# Binder mutations against an MqsA family antitoxin

The target is a type II toxin-antitoxin system MqsA family antitoxin from Chloroflexota.

Target sequence: MICIICRQTDLIDGFTSIPLERDEFRLLIRNIPAQVCPNCGEAIVDEVAAIRLLDKAESIFEQGVMEGTHEY

Starting binder: NIRKKYEYLLNKYEPLIEGNPKIIKLIEKAKLSDIELGIILNAAHEKAEEEGGSEEEIEEKFLKILERILIKLIKKRQ

Predicted structure:
Amino acid sequence: MICIICRQTDLIDGFTSIPLERDEFRLLIRNIPAQVCPNCGEAIVDEVAAIRLLDKAESIFEQGVMEGTHEY
Amino acid sequence: NIRKKYEYLLNKYEPLIEGNPKIIKLIEKAKLSDIELGIILNAAHEKAEEEGGSEEEIEEKFLKILERILIKLIKKRQ
């Protein structure tokens, strides 16, 4: 599948880090399974990964952790 | 970069979402940031494209998948 952003190359299987922000909260979630563009670095996560990472972020936000790096 | 990608997807699907009151209510209930919404829009977009079909069929699948994701997220937060 060709990258929808740069349209230069096919995506490859890999991992990405996604920064998530809500109000004063800032999280970085690392090692998310994704298809990654080797040209521009943009990444696409599937439905399963999206739900898991957002559920994890919500749990961290509920704990009151304002800033941090967490693993997928 | 990530913000531009998610902004692109938001702009692409905004007219479709605005025409669906059920999806609008689910998005409001989920209380997602723009980045979080972009992540699930991207996931629904990719799944709908993978399943294929006409442009209209893909749009219909996108909305159903997006609804499914939103319901799952809201359920786990209650």

All structures here are predictions, and the outcomes are computed from their interfaces rather than measured.

## Design 1

The starting binder, our first template, receives N to M at position 1 and E to L at position 36, in helix 3. The design ranks far lower and cannot be reliably placed on the target. In the template, the backbone of N1 hydrogen-bonds to target E42, and E36 forms a salt bridge with target R22. Leucine cannot pair with that charge, but either mutation could be responsible.

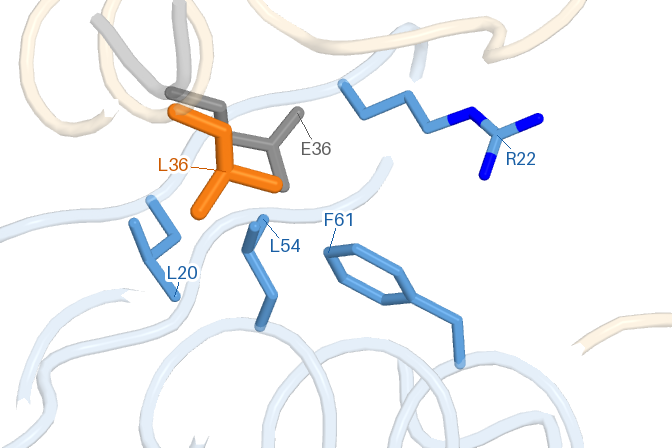
E to L at position 36 near target R22 and L54, with the old side chain gray, the new one orange and target residues blue. Each close-up shows one of several predicted models, with close polar atoms joined by dashes; only those that persist from model to model count as bonds in the text.

## Design 2

I to Y at position 39, in helix 3, has a strongly negative predicted effect. Isoleucine rests against target I18 and A50, whereas tyrosine keeps only I18. Its bulky ring probably fits this hydrophobic patch poorly.

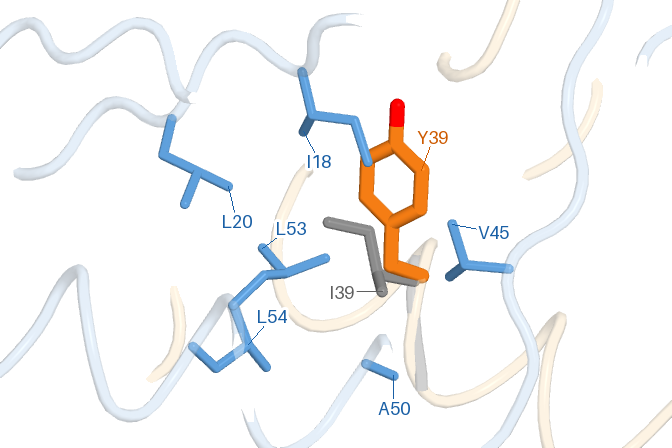
I to Y at position 39, with target I18, A50 and L54.

## Design 3

Combining E to Q at position 36 with I to D at position 39 ranks far lower. No dependable arrangement of the complex emerges. Burying a carboxylate against target I18 and A50 is a plausible cause, although position 36 also loses its charge.

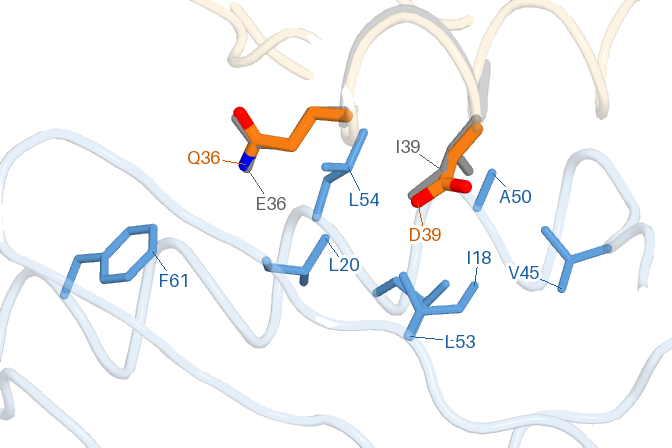
I to D at position 39 and E to Q at position 36, with target I18, A50 and L54.

## Design 4

E to V at position 46 (helix 3) and I to V at position 69 (helix 4) leave the rank about level, so the template stays. V46 still meets target M1 and I44, and V69 still meets target E47 and I51. Valine apparently supplies enough nonpolar surface at both sites.

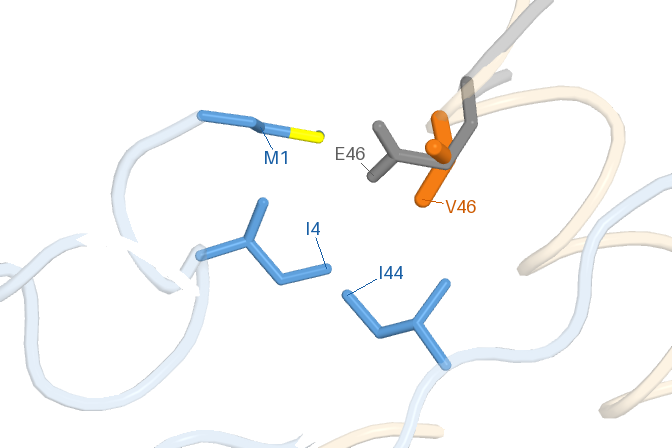
E to V at position 46, with target M1, I4 and I44.

## Design 5

Helix 3 takes I to M at position 35 and A to Q at position 43, and helix 4 takes R to Y at position 68. The predicted effect is strongly negative, and the binder's placement is uncertain. Tyrosine cannot keep the salt bridge from R68 to target E47, and glutamine may crowd target D46, where alanine fits. I35 only grazes the target, but no mutation is tested alone.

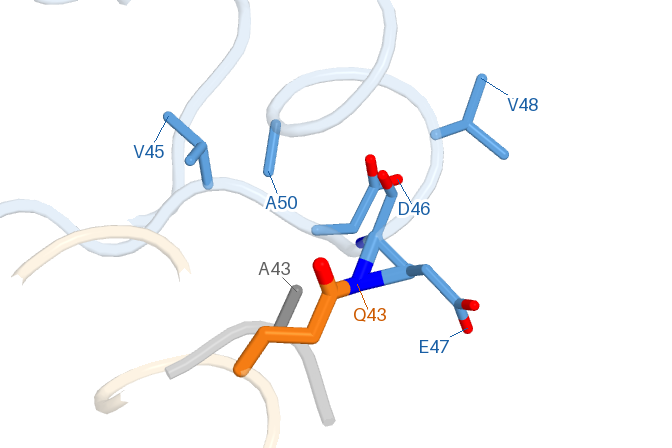
A to Q at position 43, with target D46 and E47.

## Design 6

K to R at position 76, in helix 4, is roughly neutral in the prediction and is not kept. Arginine preserves the salt bridge with target D55, and its added contact with target I51 brings no evident benefit.

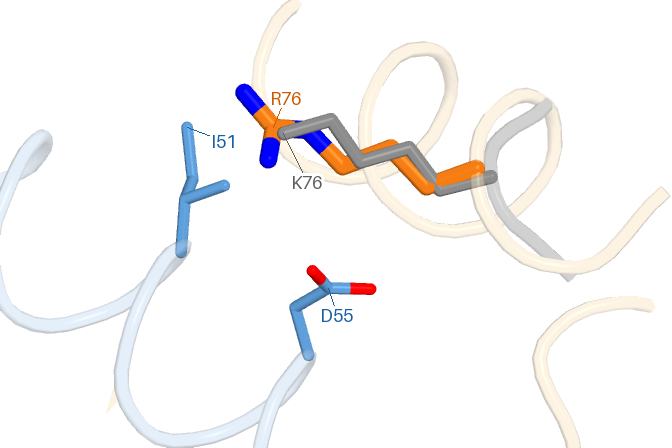
K to R at position 76, with target I51 and D55.

## Design 7

With I to V at position 2 (helix 1), S to A at position 33 (a loop) and K to R at position 72 (helix 4), the design ranks lower. Alanine loses serine's hydrogen bond to the backbone of target E21, and the salt bridge from position 72 moves from target E47 to D55. Either change may matter, while position 2 makes only marginal contact.

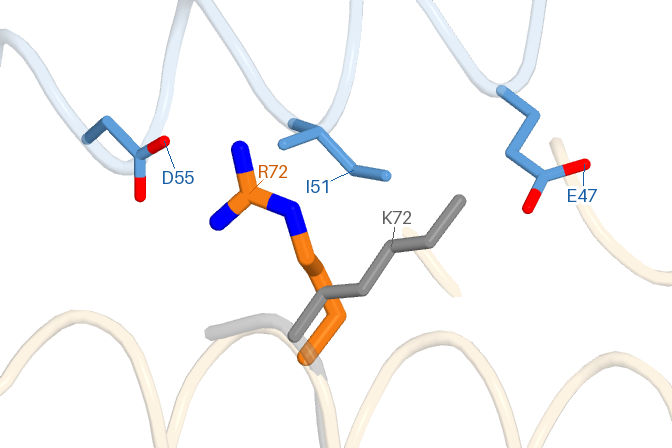
K to R at position 72, with target E47, I51 and D55.

## Design 8

The predicted effect of K to R at position 5, in helix 1, is negative. Lysine lies against target I5 and E42 and hydrogen-bonds to the backbone of target A43. Arginine shifts to target I4 and I44, while binder K72 and L73 lose contact with target I51. The larger side chain seems to disturb how the binder sits.

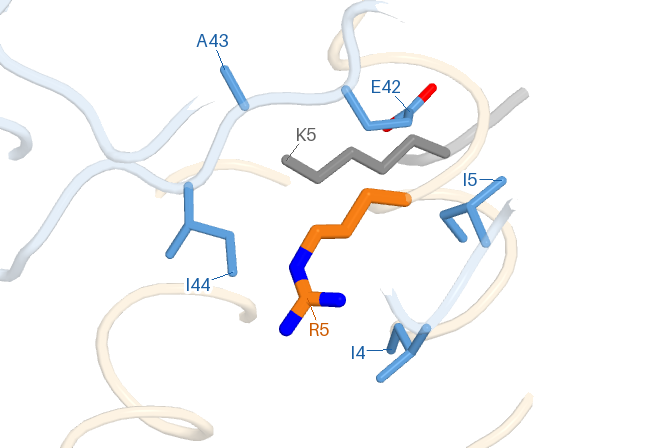
K to R at position 5, with target I4, I5, E42, A43 and I44.

## Design 9

N to Q at position 42 and E to I at position 46, both in helix 3, rank higher and enter the template. Both positions keep touching target I44, and position 46 trades target M1 for I4. Isoleucine plausibly suits this nonpolar surface better than glutamate, but valine brings no gain in design 4, and glutamine may contribute.

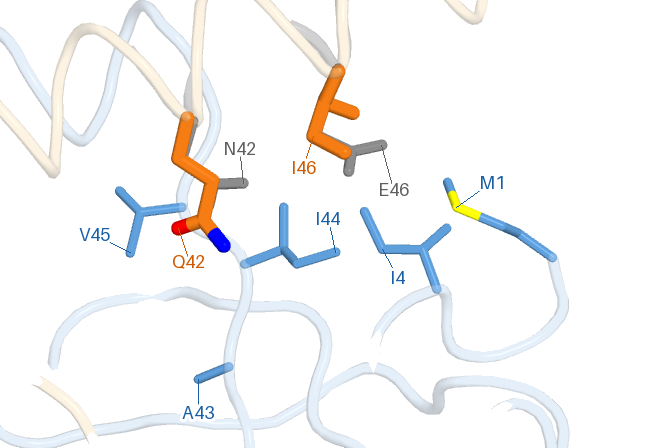
E to I at position 46 and N to Q at position 42, with target M1, I4 and I44.

## Design 10

E to D at position 36 has a positive predicted effect and is carried forward. Aspartate retains both the salt bridge with target R22 and the contact with target L54. The partners alone do not explain the gain; perhaps a shorter side chain gives up less flexibility at the interface.

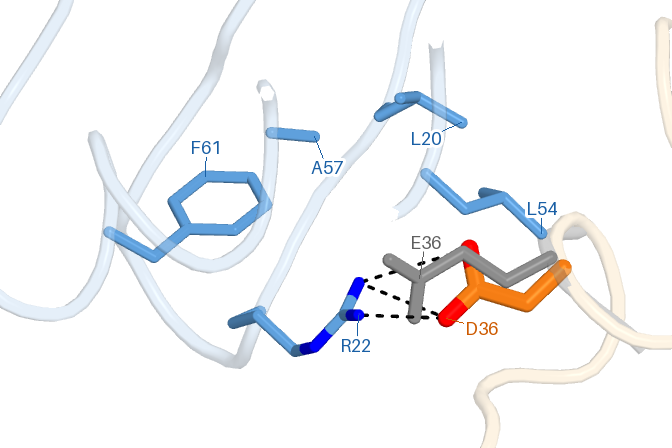
E to D at position 36, with target R22 and L54.

## Design 11

This design joins I to R at position 2, I to P at position 35 and L to A at position 73. It ranks far lower. All three positions lose their target partners: P19 for position 2, E21 for 35, and I51 and L54 for 73. Lost nonpolar contact is a likely cost, and proline may also distort helix 3.

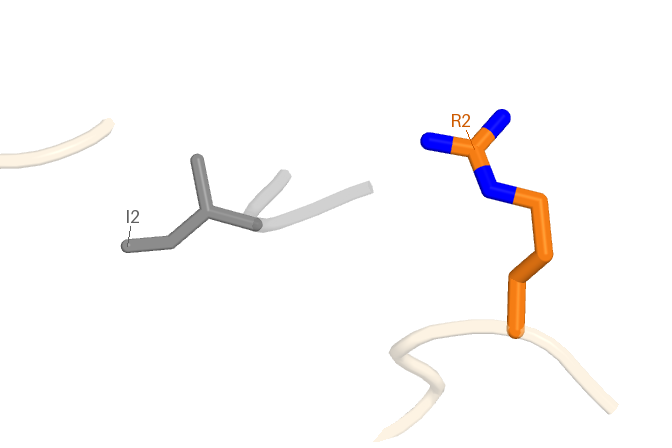
I to R at position 2, with the old binder laid onto the new pose and no target residue near enough to draw.

## Design 12

K to S at position 5 with K to R at position 76 ranks lower. Serine hydrogen-bonds to target E42 but loses lysine's bond to the backbone of target A43. R76 makes the same contacts as in the neutral design 6, so the shortened side chain at position 5 is the likelier cause.

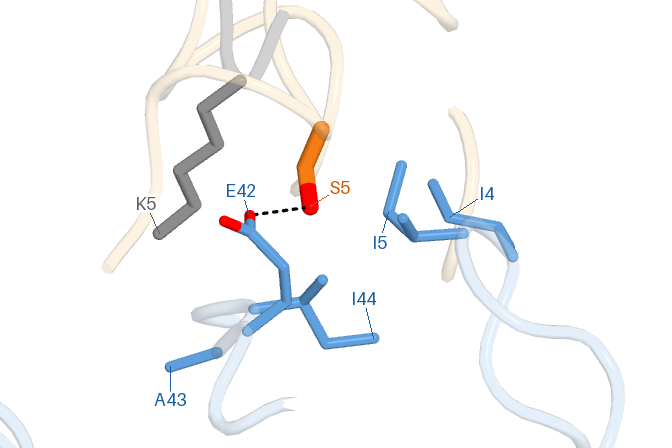
K to S at position 5, with target I5, E42 and A43.

## Design 13

The mutations are R to Y at position 3 in helix 1, with L to F at position 73 and R to L at position 77 in helix 4. Their predicted effect is strongly negative. Phenylalanine keeps target L54 but loses I51, and L77 cannot form a salt bridge with target E58. Position 3 remains peripheral, which suggests that the cost lies in helix 4.

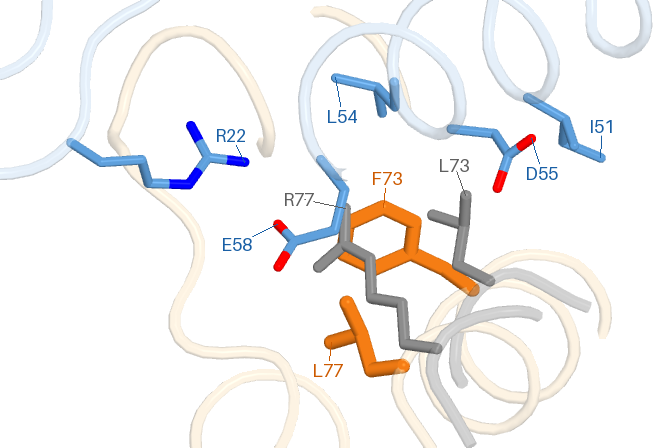
L to F at position 73 and R to L at position 77, with target I51, L54 and E58.

## Design 14

On its own, R to Y at position 77 ranks lower. Tyrosine still touches target E58, but the salt bridge is gone. That attraction apparently outweighs any repulsion between the binder's arginine and nearby target R22.

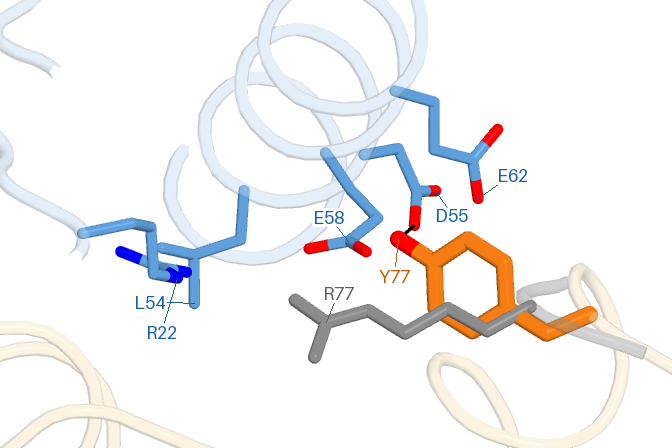
R to Y at position 77, with target R22 and E58.

## Design 15

For E to V at position 50 (helix 3) and I to A at position 69, the predicted effect is negative. V50 only brushes target M1, while A69 keeps target E47 but loses I51. Since valine retains both in design 4, alanine is probably too small here.

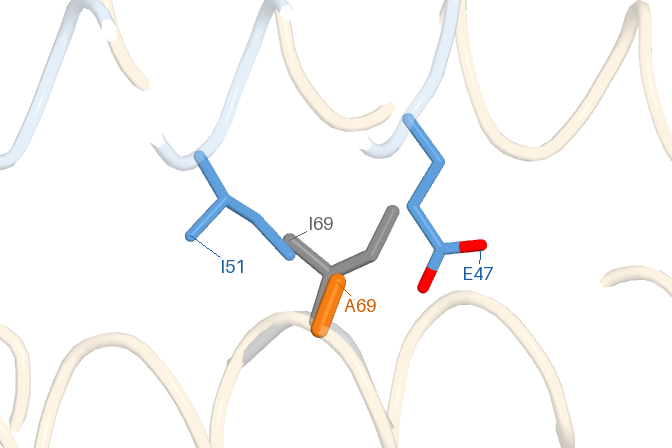
I to A at position 69, with target E47 and I51.

## Design 16

Helix 3 receives I to T at position 40, Q to K at position 42 and I to R at position 46. The design ranks higher and becomes the template. T40 largely withdraws from target L54, while K42 keeps target I44 and adds a salt bridge with target E42. R46 extends along target M1, I44, V45 and D46, hydrogen-bonding to target Q35 and the backbone of target I44.

Long side chains with charged tips may suit this region by covering nonpolar surface while reaching polar partners, though no mutation is isolated. Helix 1 also rearranges: K5 loses its bond to target A43, while binder Y6, Y8 and L9 gain contacts.

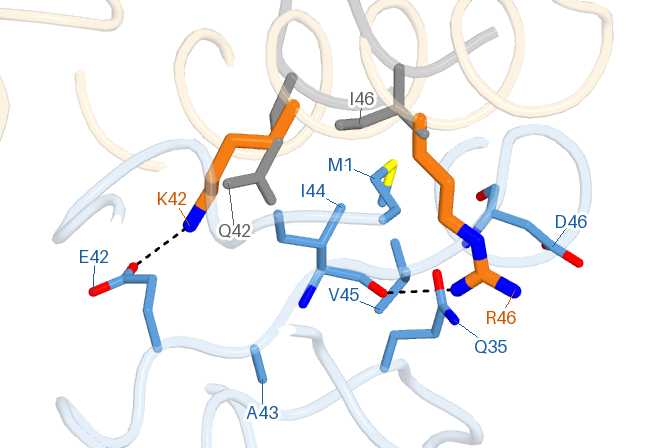
I to R at position 46 and Q to K at position 42, with target M1, Q35, E42 and I44.

## Design 17

K to R at position 31, in a loop, and K to R at position 76 leave the rank essentially unchanged and are not adopted. Position 31 has no lasting target contact either way. R76 stays on target D55 and adds target S59 and a salt bridge with target E62, so extra contacts need not improve a design.

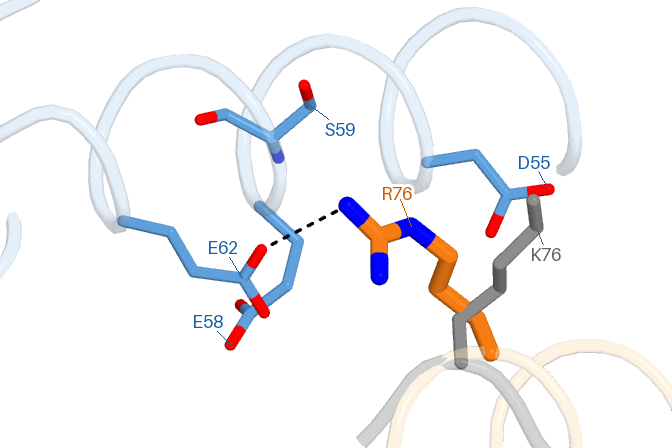
K to R at position 76, with target D55, S59 and E62.

## What this target wants from a binder

Design 16 is the best overall and ranks far higher than the start. It carries the new residues D36, T40, K42 and R46.

Final binder: NIRKKYEYLLNKYEPLIEGNPKIIKLIEKAKLSDIDLGITLKAAHRKAEEEGGSEEEIEEKFLKILERILIKLIKKRQ

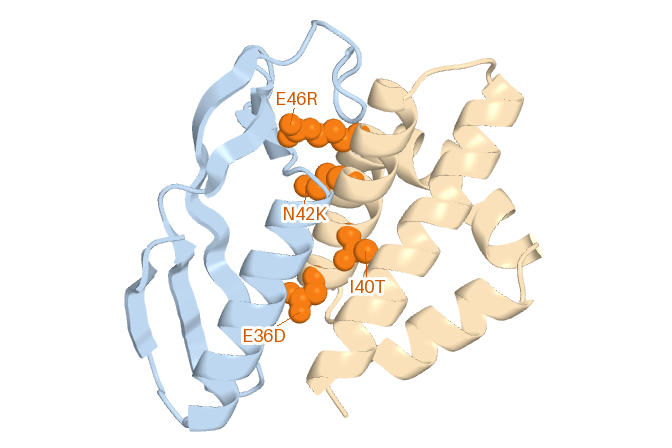
The final complex, with the target pale blue, the binder pale orange and side chains that differ from the start as orange spheres.

The predictions favor aliphatic side chains at the center of the interface: binder I39 against target I18, A50 and L54, isoleucine or valine at position 69 against target I51, and L73 against target L54. In helix 1, binder K5 and Y6 cover target I5, while Y8 and L9 cover target I4.

Around this center, they favor aspartate over glutamate at position 36, and long basic residues elsewhere. Binder K42 and R46, introduced together with T40, lie over target I44 and reach target E42 and Q35, respectively. Binder K5, R68 and R77 pair with target E42, E47 and E58, and position 76 accepts lysine or arginine.

The clearest choices to avoid are tyrosine at position 39 or 77 and arginine at position 5. With less certainty, since the mutations come in groups, the predictions also disfavor a charge at 39, loss of charge at 5, 36 or 68, alanine at 69 or 73, phenylalanine at 73 and proline at 35.